The target is an AraC family transcriptional regulator from Bacillota, possibly a single domain of it.

Target sequence: MLRCFKNITGQSPFEYLKNYRLRNTAYMIKNTSDSINAICGLCGFDDHSYFSKAFKEAYGCSPRDFRK

Starting nanobody, numbered sequentially along the chain: QVQLQESGGGLVQAGGSLRLSCAASERTFSIPLMGWFRQGPGKEREFAAAINDTGDFIYYADSVKGRFTISRDNDKNTVYLQMNSLKPDDTAVYYCAAESPRKFSGSNEESVFGYWGQGTQVTVSS

Co-folded model of the target and the binder:
Amino acid sequence: MLRCFKNITGQSPFEYLKNYRLRNTAYMIKNTSDSINAICGLCGFDDHSYFSKAFKEAYGCSPRDFRK
Amino acid sequence: QVQLQESGGGLVQAGGSLRLSCAASERTFSIPLMGWFRQGPGKEREFAAAINDTGDFIYYADSVKGRFTISRDNDKNTVYLQMNSLKPDDTAVYYCAAESPRKFSGSNEESVFGYWGQGTQVTVSS
């Protein structure tokens, strides 16, 4: 993949941790029955609007749409 | 809950090298992100370097790129900062820091770190 090395060298620690936590949310959305609101808090986001926006930016769809 | 202890600071001539160590009290795989900050005389504390638990994410501040190398030994619960080509401007208290489970409320590198060591003094003489 052409971008793997650049992503490693281009991400700030804040961006790295944000994306790490979003990956955890995506896993839980697909593999558990927990509510989106519960998953948001469990994975380290305290603002649901911010979470939904960040998730959509990363995954191309809302957390709700991602579940199905 | 995480306790961090730095070591390896001291007095060194310009152009010299030092290696700092930071021992963590938690098991290595439970600390996804660790890093180093520094605070020079009369300056704000600034980010220097960070490394993740597997070592495949490493990030440096521009001021230390190419001279400092961060590394991690998860078996010893220890993070290292190898500092080469030291300059008088590198004189600072160096702090080890670890990611905490805090929810996001900020947008800079310091906001992701919630556990801090006491610091170790590095003095670079000309």

All structures here are predictions, and every verdict on binding is computed from their interfaces rather than measured.

Problem: What happens with tyrosine in place of Phe57 and leucine in place of Ile58, both in the nanobody's CDR2?

Solution: The design ranks higher and becomes the parent for the next round. Phe57 rested against the target's Gln11, Pro13 and Tyr16. Tyrosine gives up Pro13 but hydrogen-bonds to the backbone of Gln11 and Ser12, so its hydroxyl plausibly explains the gain. Position 58 makes no lasting contact either way.

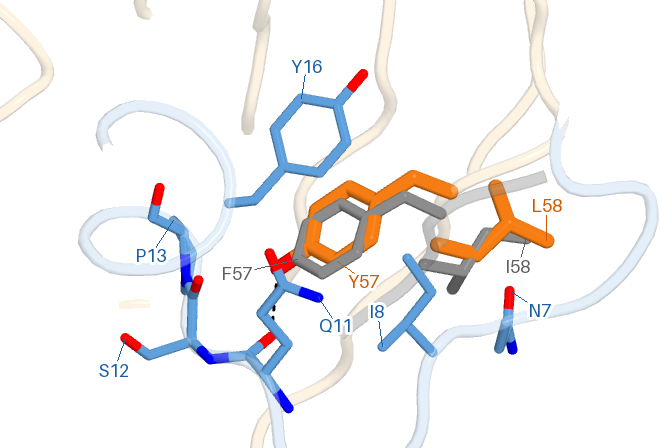
Tyrosine for Phe57 and leucine for Ile58 near the target's Gln11, Ser12 and Tyr16, with old side chains gray, new ones orange and target residues blue. Throughout, dashed lines are the polar contacts of just the one model drawn; the text follows the consensus of the predictions, so the two can differ.

Problem: How does CDR3 take aspartate in place of Ser100, threonine in place of Arg102 and phenylalanine in place of Val112?

Solution: Predicted affinity is lower, so the parent stays. Thr102 loses arginine's backbone hydrogen bond to the target's Arg21, while positions 100 and 112 keep their partners. The binder's Lys103 picks up a bond to Arg21 but leaves the target's Gly44–Asp46 loop, a possibly costly exchange.

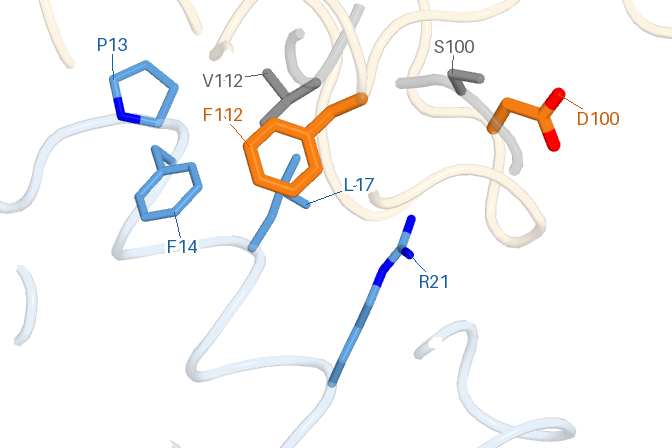
Phenylalanine for Val112 and aspartate for Ser100, with the target's Phe14, Leu17 and Arg21.

Problem: What about threonine in place of Arg102, alanine in place of Glu110 and phenylalanine in place of Val112, all in CDR3?

Solution: This variant ranks lower and is set aside. Thr102 keeps the bond to the target's Arg21, Phe112 covers Phe14 and Leu17 as valine did, and position 110 loses only a faint touch on Phe14. The contacts do not explain the decline.

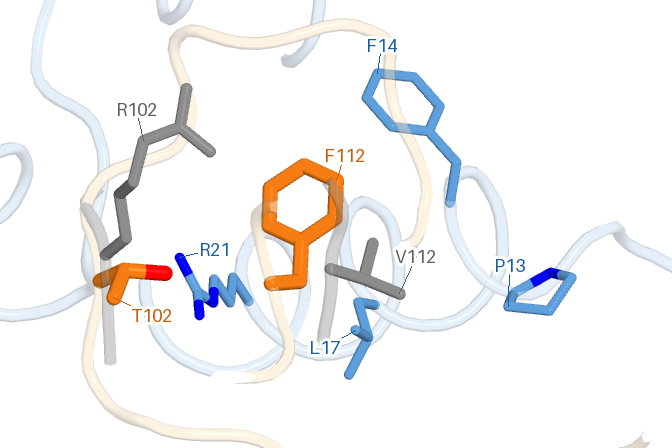
Phenylalanine for Val112 and threonine for Arg102, with the target's Phe14, Leu17 and Arg21.

Problem: How does CDR3 fare with histidine in place of Phe104, leucine in place of Gly106 and leucine in place of Phe113?

Solution: The mutations are predicted to be very damaging, leaving no reliable binding arrangement. The parent's Phe104 nestles among the target's Phe14, Leu17, Lys18, Arg21 and Phe45, a largely greasy site that may suit polar histidine poorly. Changes beside the target's Tyr50 (position 106) and Pro13 (position 113) could also contribute.

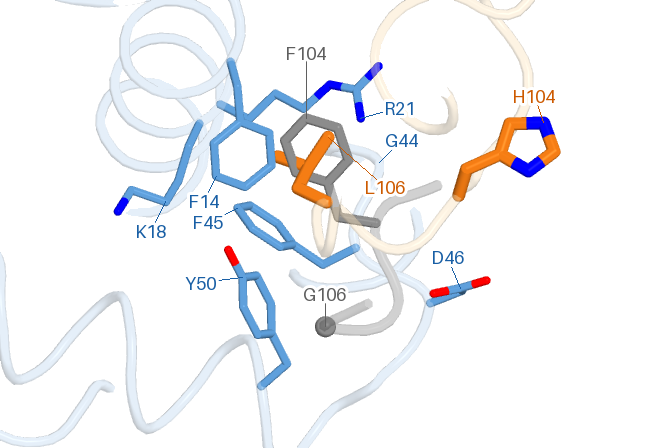
Histidine for Phe104 and leucine for Gly106, with the target's Phe14, Phe45 and Tyr50.

Problem: What follows from glycine in place of Asn52 and glutamine in place of Tyr57 in CDR2?

Solution: The design ranks far lower, and its placement is uncertain. Both original residues lie against the target's Tyr16, with Asn52 also hydrogen-bonding to it. Removing that side chain and an aromatic ring together probably leaves this patch unsupported.

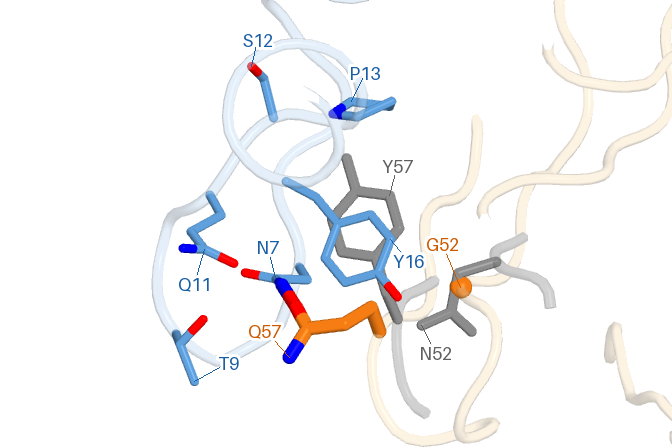
Glutamine for Tyr57 and glycine for Asn52, near the target's Gln11 and Tyr16.

Problem: What comes of isoleucine in place of Pro32 in CDR1, with threonine in place of Arg102 and phenylalanine in place of Val112 in CDR3?

Solution: The modelled interface improves, and all three mutations enter the parent. Ile32 keeps proline's contact with the target's Tyr20, and Phe112 reaches Pro13 as well as Phe14 and Leu17. The binder's Lys103 takes over the Arg21 bond from position 102. Fuller hydrophobic packing may help, but the same CDR3 pair appeared in two lower-ranked variants, so its value seems to depend on context.

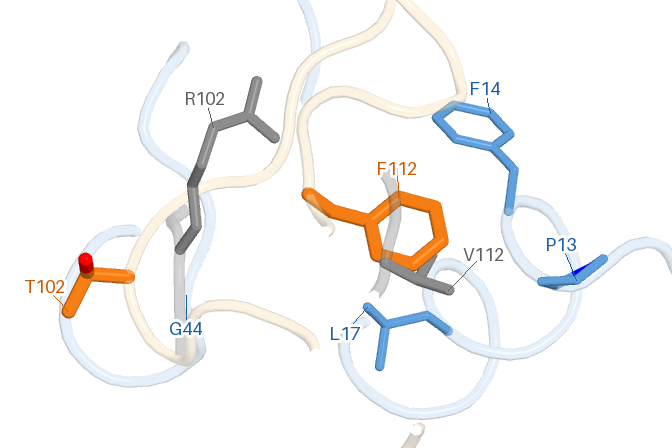
Phenylalanine for Val112 and threonine for Arg102, with the target's Pro13, Phe14 and Leu17.

Problem: What of valine in place of Tyr59 in CDR2, with aspartate in place of Ser100 and alanine in place of Glu110 in CDR3?

Solution: Predicted affinity is higher, making this the new parent. Val59 retains the target's Pro13 but releases Gln11 and Ser12. Ala110 gains Cys4, and Asp100 preserves the backbone bond to Arg21. The binder's framework Phe47 now meets the target's Phe5 and Ile8, suggesting that smaller side chains let this segment settle closer.

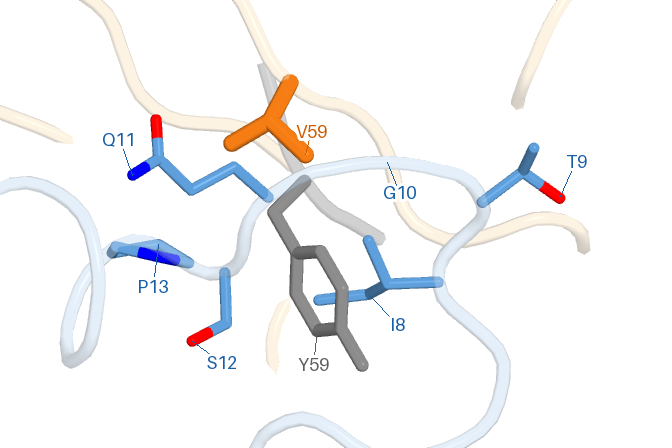
Valine for Tyr59, beside the target's Ile8 through Pro13.

Problem: How does the design respond to leucine in place of Ile32 (CDR1), histidine in place of Tyr57 (CDR2) and alanine in place of Pro101 (CDR3)?

Solution: It ranks far lower, with no dependable docking. Histidine may be too short for tyrosine's bonds to the target's Gln11 and Ser12. Leucine also reshapes a contact with Leu17 and Tyr20, and losing proline may loosen CDR3.

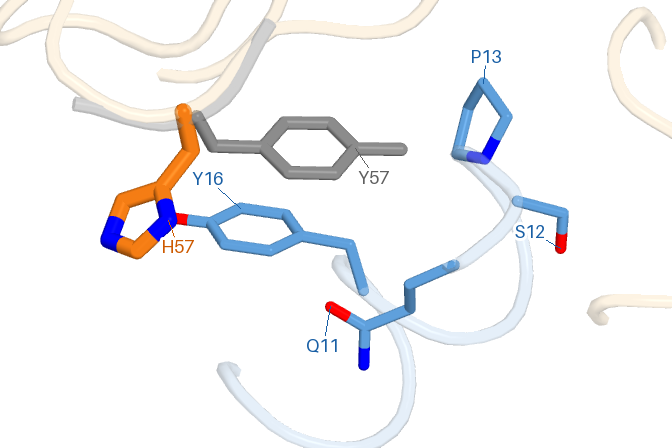
Histidine for Tyr57, overlaid on the parent's pose, with the target's Gln11, Ser12 and Tyr16.

Problem: What results from phenylalanine in place of Val59 in CDR2, with aspartate in place of Gly106 and lysine in place of Glu109 in CDR3?

Solution: The modelled interface deteriorates sharply, and the parent stands. The binder shifts: Phe59 spreads onto the target's Ser12 and Tyr16, Asp106 meets Tyr50, and Tyr57 loses hold of Gln11. Lys109 forfeits glutamate's contacts with the target's Leu2, Arg3 and Phe5, perhaps because Arg3 repels its positive charge.

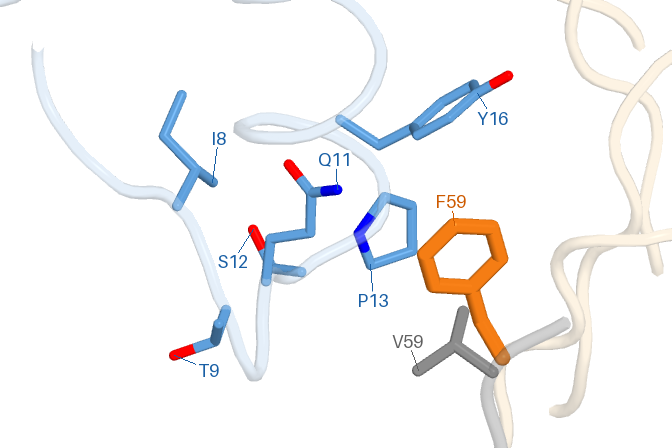
Phenylalanine for Val59, with the target's Ser12, Pro13 and Tyr16.

Problem: How do leucine in place of Gly106 and leucine in place of Phe112 affect CDR3?

Solution: Predicted affinity is much lower, so neither is kept. Leu106 gains the target's Lys18, Phe45 and Tyr50, but Leu112 loses Phe14, and backbone bonds from Phe104 to the target's Asp46 and from Glu109 to its Leu2 disappear. The added packing may come at the expense of the loop's fit.

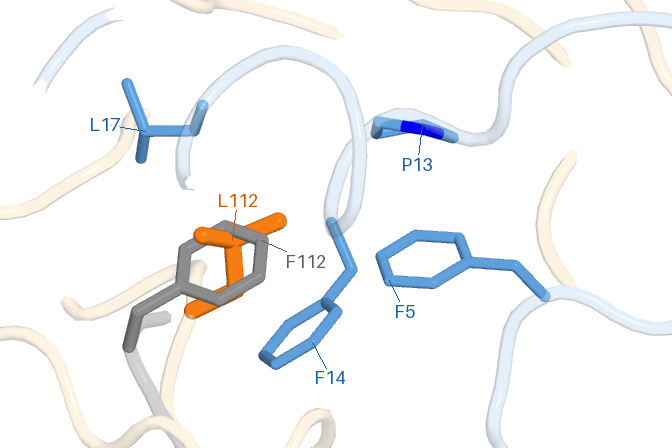
Leucine for Phe112, with the target's Phe5, Pro13, Phe14 and Leu17.

Problem: What happens in CDR3 with histidine in place of Ser105 and serine in place of Gly106?

Solution: The variant ranks far below the parent. Position 105 trades contact with the target's Asp47 for a hydrogen bond to Asp46, and Ser106 leans on Tyr50. Meanwhile CDR1 loses the target's Leu17, hinting that these local gains unsettle packing elsewhere.

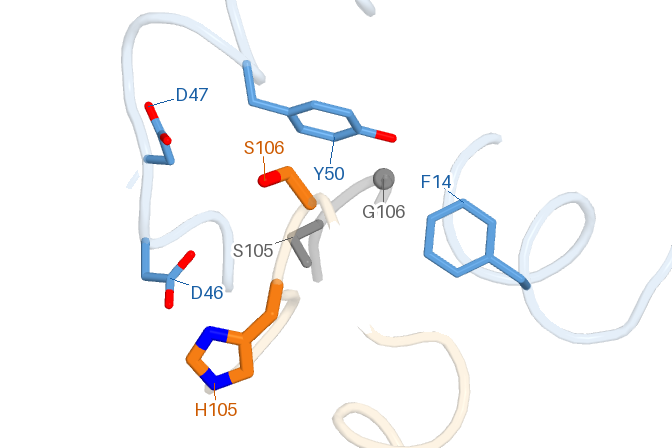
Histidine for Ser105 and serine for Gly106, with the target's Asp46, Asp47 and Tyr50.

Problem: What about serine in place of Tyr57 in CDR2 and phenylalanine in place of Ser105 in CDR3?

Solution: The pair is predicted to be highly damaging. Ser57 still bonds to the target's Gln11 but loses Ser12 and Tyr16. The binder shifts, and Phe105 lands on the target's Leu17, Lys18 and Phe45, the site Phe104 fills in the parent. A second ring may simply compete for that spot.

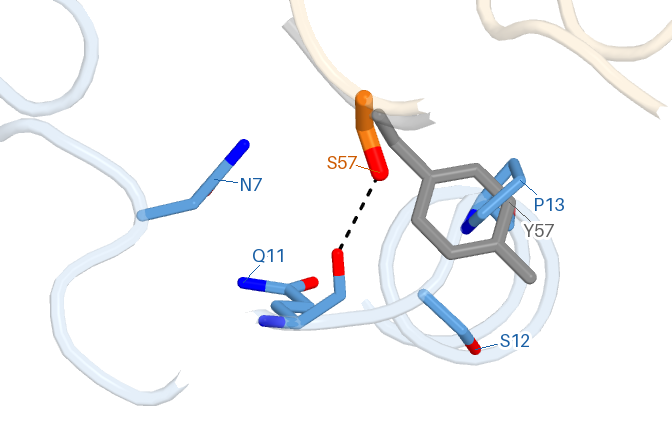
Serine for Tyr57, with the parent overlaid on the new pose, near the target's Gln11, Ser12 and Pro13.

Problem: How does CDR3 handle arginine in place of Asp100 and aspartate in place of Asn108?

Solution: Predicted affinity is far lower, and the parent remains. Position 100 loses its backbone bond to the target's Arg21, possibly through repulsion between like charges, and the binder's Lys103 loses its own. Position 108 gives up only a glancing contact with the target's Leu2.

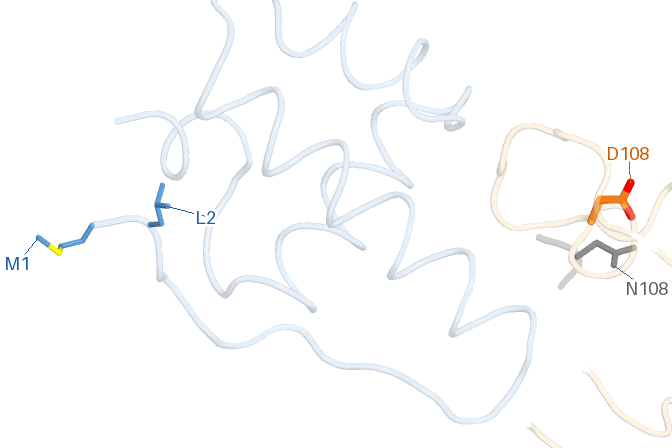
Aspartate for Asn108, near the target's Met1 and Leu2.

Problem: What follows from isoleucine in place of Tyr57 in CDR2 and leucine in place of Phe112 in CDR3?

Solution: The design ranks much lower and has no convincing placement. Both changes remove rings that flank the target's Pro13, and isoleucine lacks a hydroxyl for the backbone of Gln11 and Ser12. Hydrophobicity alone seems insufficient.

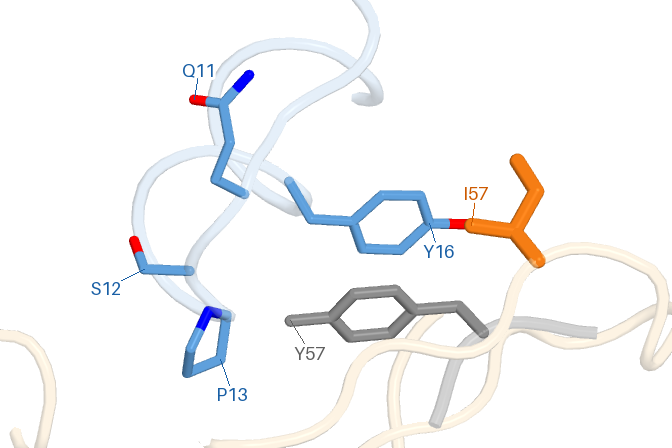
Isoleucine for Tyr57, with the target's Gln11, Ser12, Pro13 and Tyr16.

Problem: What comes of tryptophan in place of Tyr57 in CDR2 and alanine in place of Lys103 in CDR3?

Solution: These mutations are predicted to be severely damaging, and the docking is unresolved. Tryptophan is aromatic but bulkier, with no hydroxyl to offer the target's backbone. Alanine removes a positive charge beside the target's Asp46. Either could be responsible.

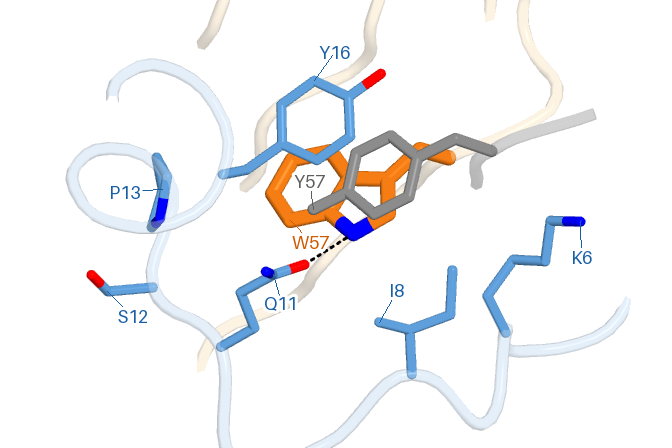
Tryptophan for Tyr57, with the target's Gln11, Pro13 and Tyr16.

Problem: How does CDR3 fare with glutamine in place of Glu99, threonine in place of Ser105 and alanine in place of Gly106?

Solution: The modelled interface deteriorates greatly. Neutral Gln99 keeps the target's Leu17 but loses the salt bridge to Arg21, and the binder's Asp100 and Lys103 also release that arginine. Thr105 leaves the target's Asp47. Ala106's new hold on Phe45 and Tyr50 apparently cannot compensate.

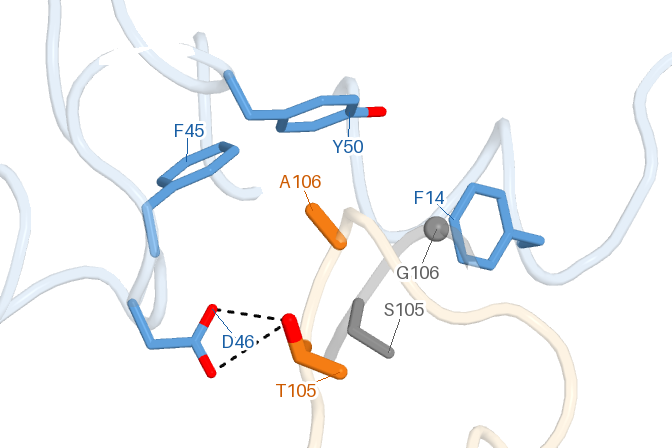
Alanine for Gly106 and threonine for Ser105, with the parent overlaid on the new pose, near the target's Phe45, Asp46 and Tyr50.

Problem: What of threonine in place of Asn52 in CDR2, with asparagine in place of Lys103 and valine in place of Ala110 in CDR3?

Solution: The variant ranks far lower, without a trustworthy complex. The original residues meet the target's Tyr16, Asp46 and Cys4, respectively. An altered hydrogen-bonding group, a lost charge or added bulk could each matter.

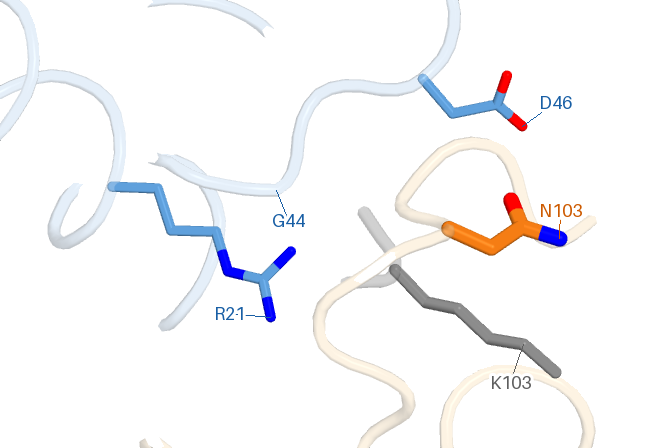
Asparagine for Lys103, with the target's Arg21, Gly44 and Asp46.

Problem: What results in CDR3 from isoleucine in place of Pro101, aspartate in place of Lys103 and glycine in place of Ser105?

Solution: Predicted affinity is much lower, and no clear binding mode emerges. Asp103 would bring a negative charge toward the target's Asp46, while removing proline and adding glycine may make the loop too flexible.

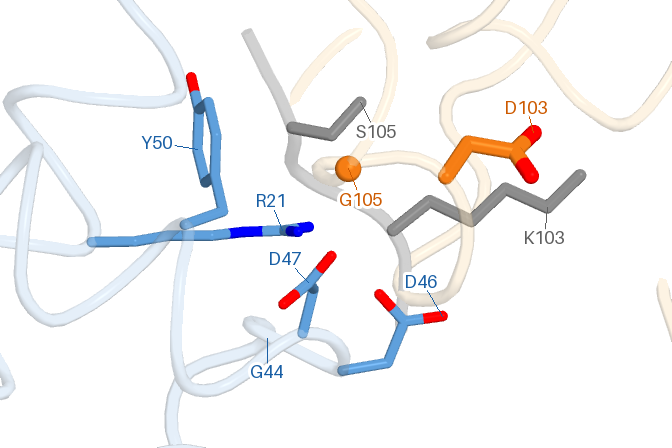
Aspartate for Lys103 and glycine for Ser105, with the target's Arg21, Asp46 and Asp47.

Problem: How does CDR3 take arginine in place of Lys103, leucine in place of Phe104 and glutamate in place of Ala110?

Solution: The design ranks far lower, so the parent is retained. Arg103 gains a salt bridge to the target's Asp46, but Leu104 loses Tyr50 and a backbone pairing with Asp46. Glu110 only grazes the target's Cys4, and neighboring Glu109 releases Leu2 and Arg3. Poorer fit probably outweighs the new charge pair.

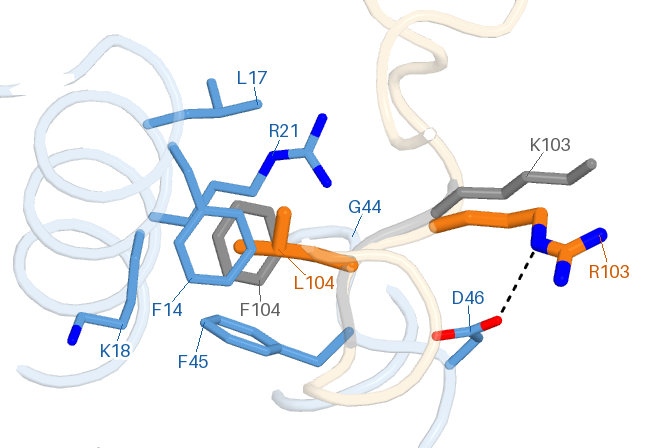
Leucine for Phe104 and arginine for Lys103, with the target's Phe14, Phe45 and Asp46.

The best design comes from round seven and carries Ile32, Tyr57, Leu58, Val59, Asp100, Thr102, Ala110 and Phe112. It ranks far higher than the start, with a confidently predicted interface.

Final sequence: QVQLQESGGGLVQAGGSLRLSCAASERTFSIILMGWFRQGPGKEREFAAAINDTGDYLVYADSVKGRFTISRDNDKNTVYLQMNSLKPDDTAVYYCAAEDPTKFSGSNEASFFGYWGQGTQVTVSS

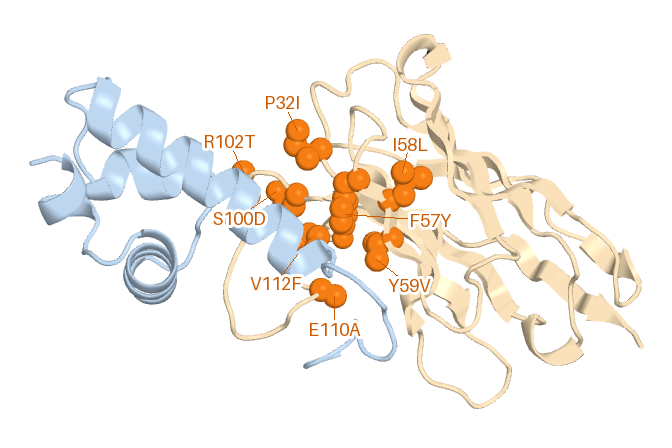
The final complex, with the target pale blue, the binder pale orange and side chains that differ from the start as orange spheres.

The predictions favor hydrophobic cover for the target's Pro13–Arg21 helix: aromatic binder residues at 104 and 112, with Ile32 and Leu33 alongside. They favor Tyr57 for the target's backbone at Gln11 and Ser12, Asn52 for its Tyr16, acidic Glu99 for its Arg21 and Lys103 beside its Asp46. Small residues at binder positions 59 and 110 accompany wider contact with the target's N-terminal segment, which Phe47, Asp62 and Glu109 also hold.

The predictions disfavor replacing the binder's Tyr57, Lys103 or Phe104, enlarging Ser105 or Gly106, and placing positive charges at 100 or 109, near target arginines. Because every round combines mutations, these preferences remain inferences about individual positions.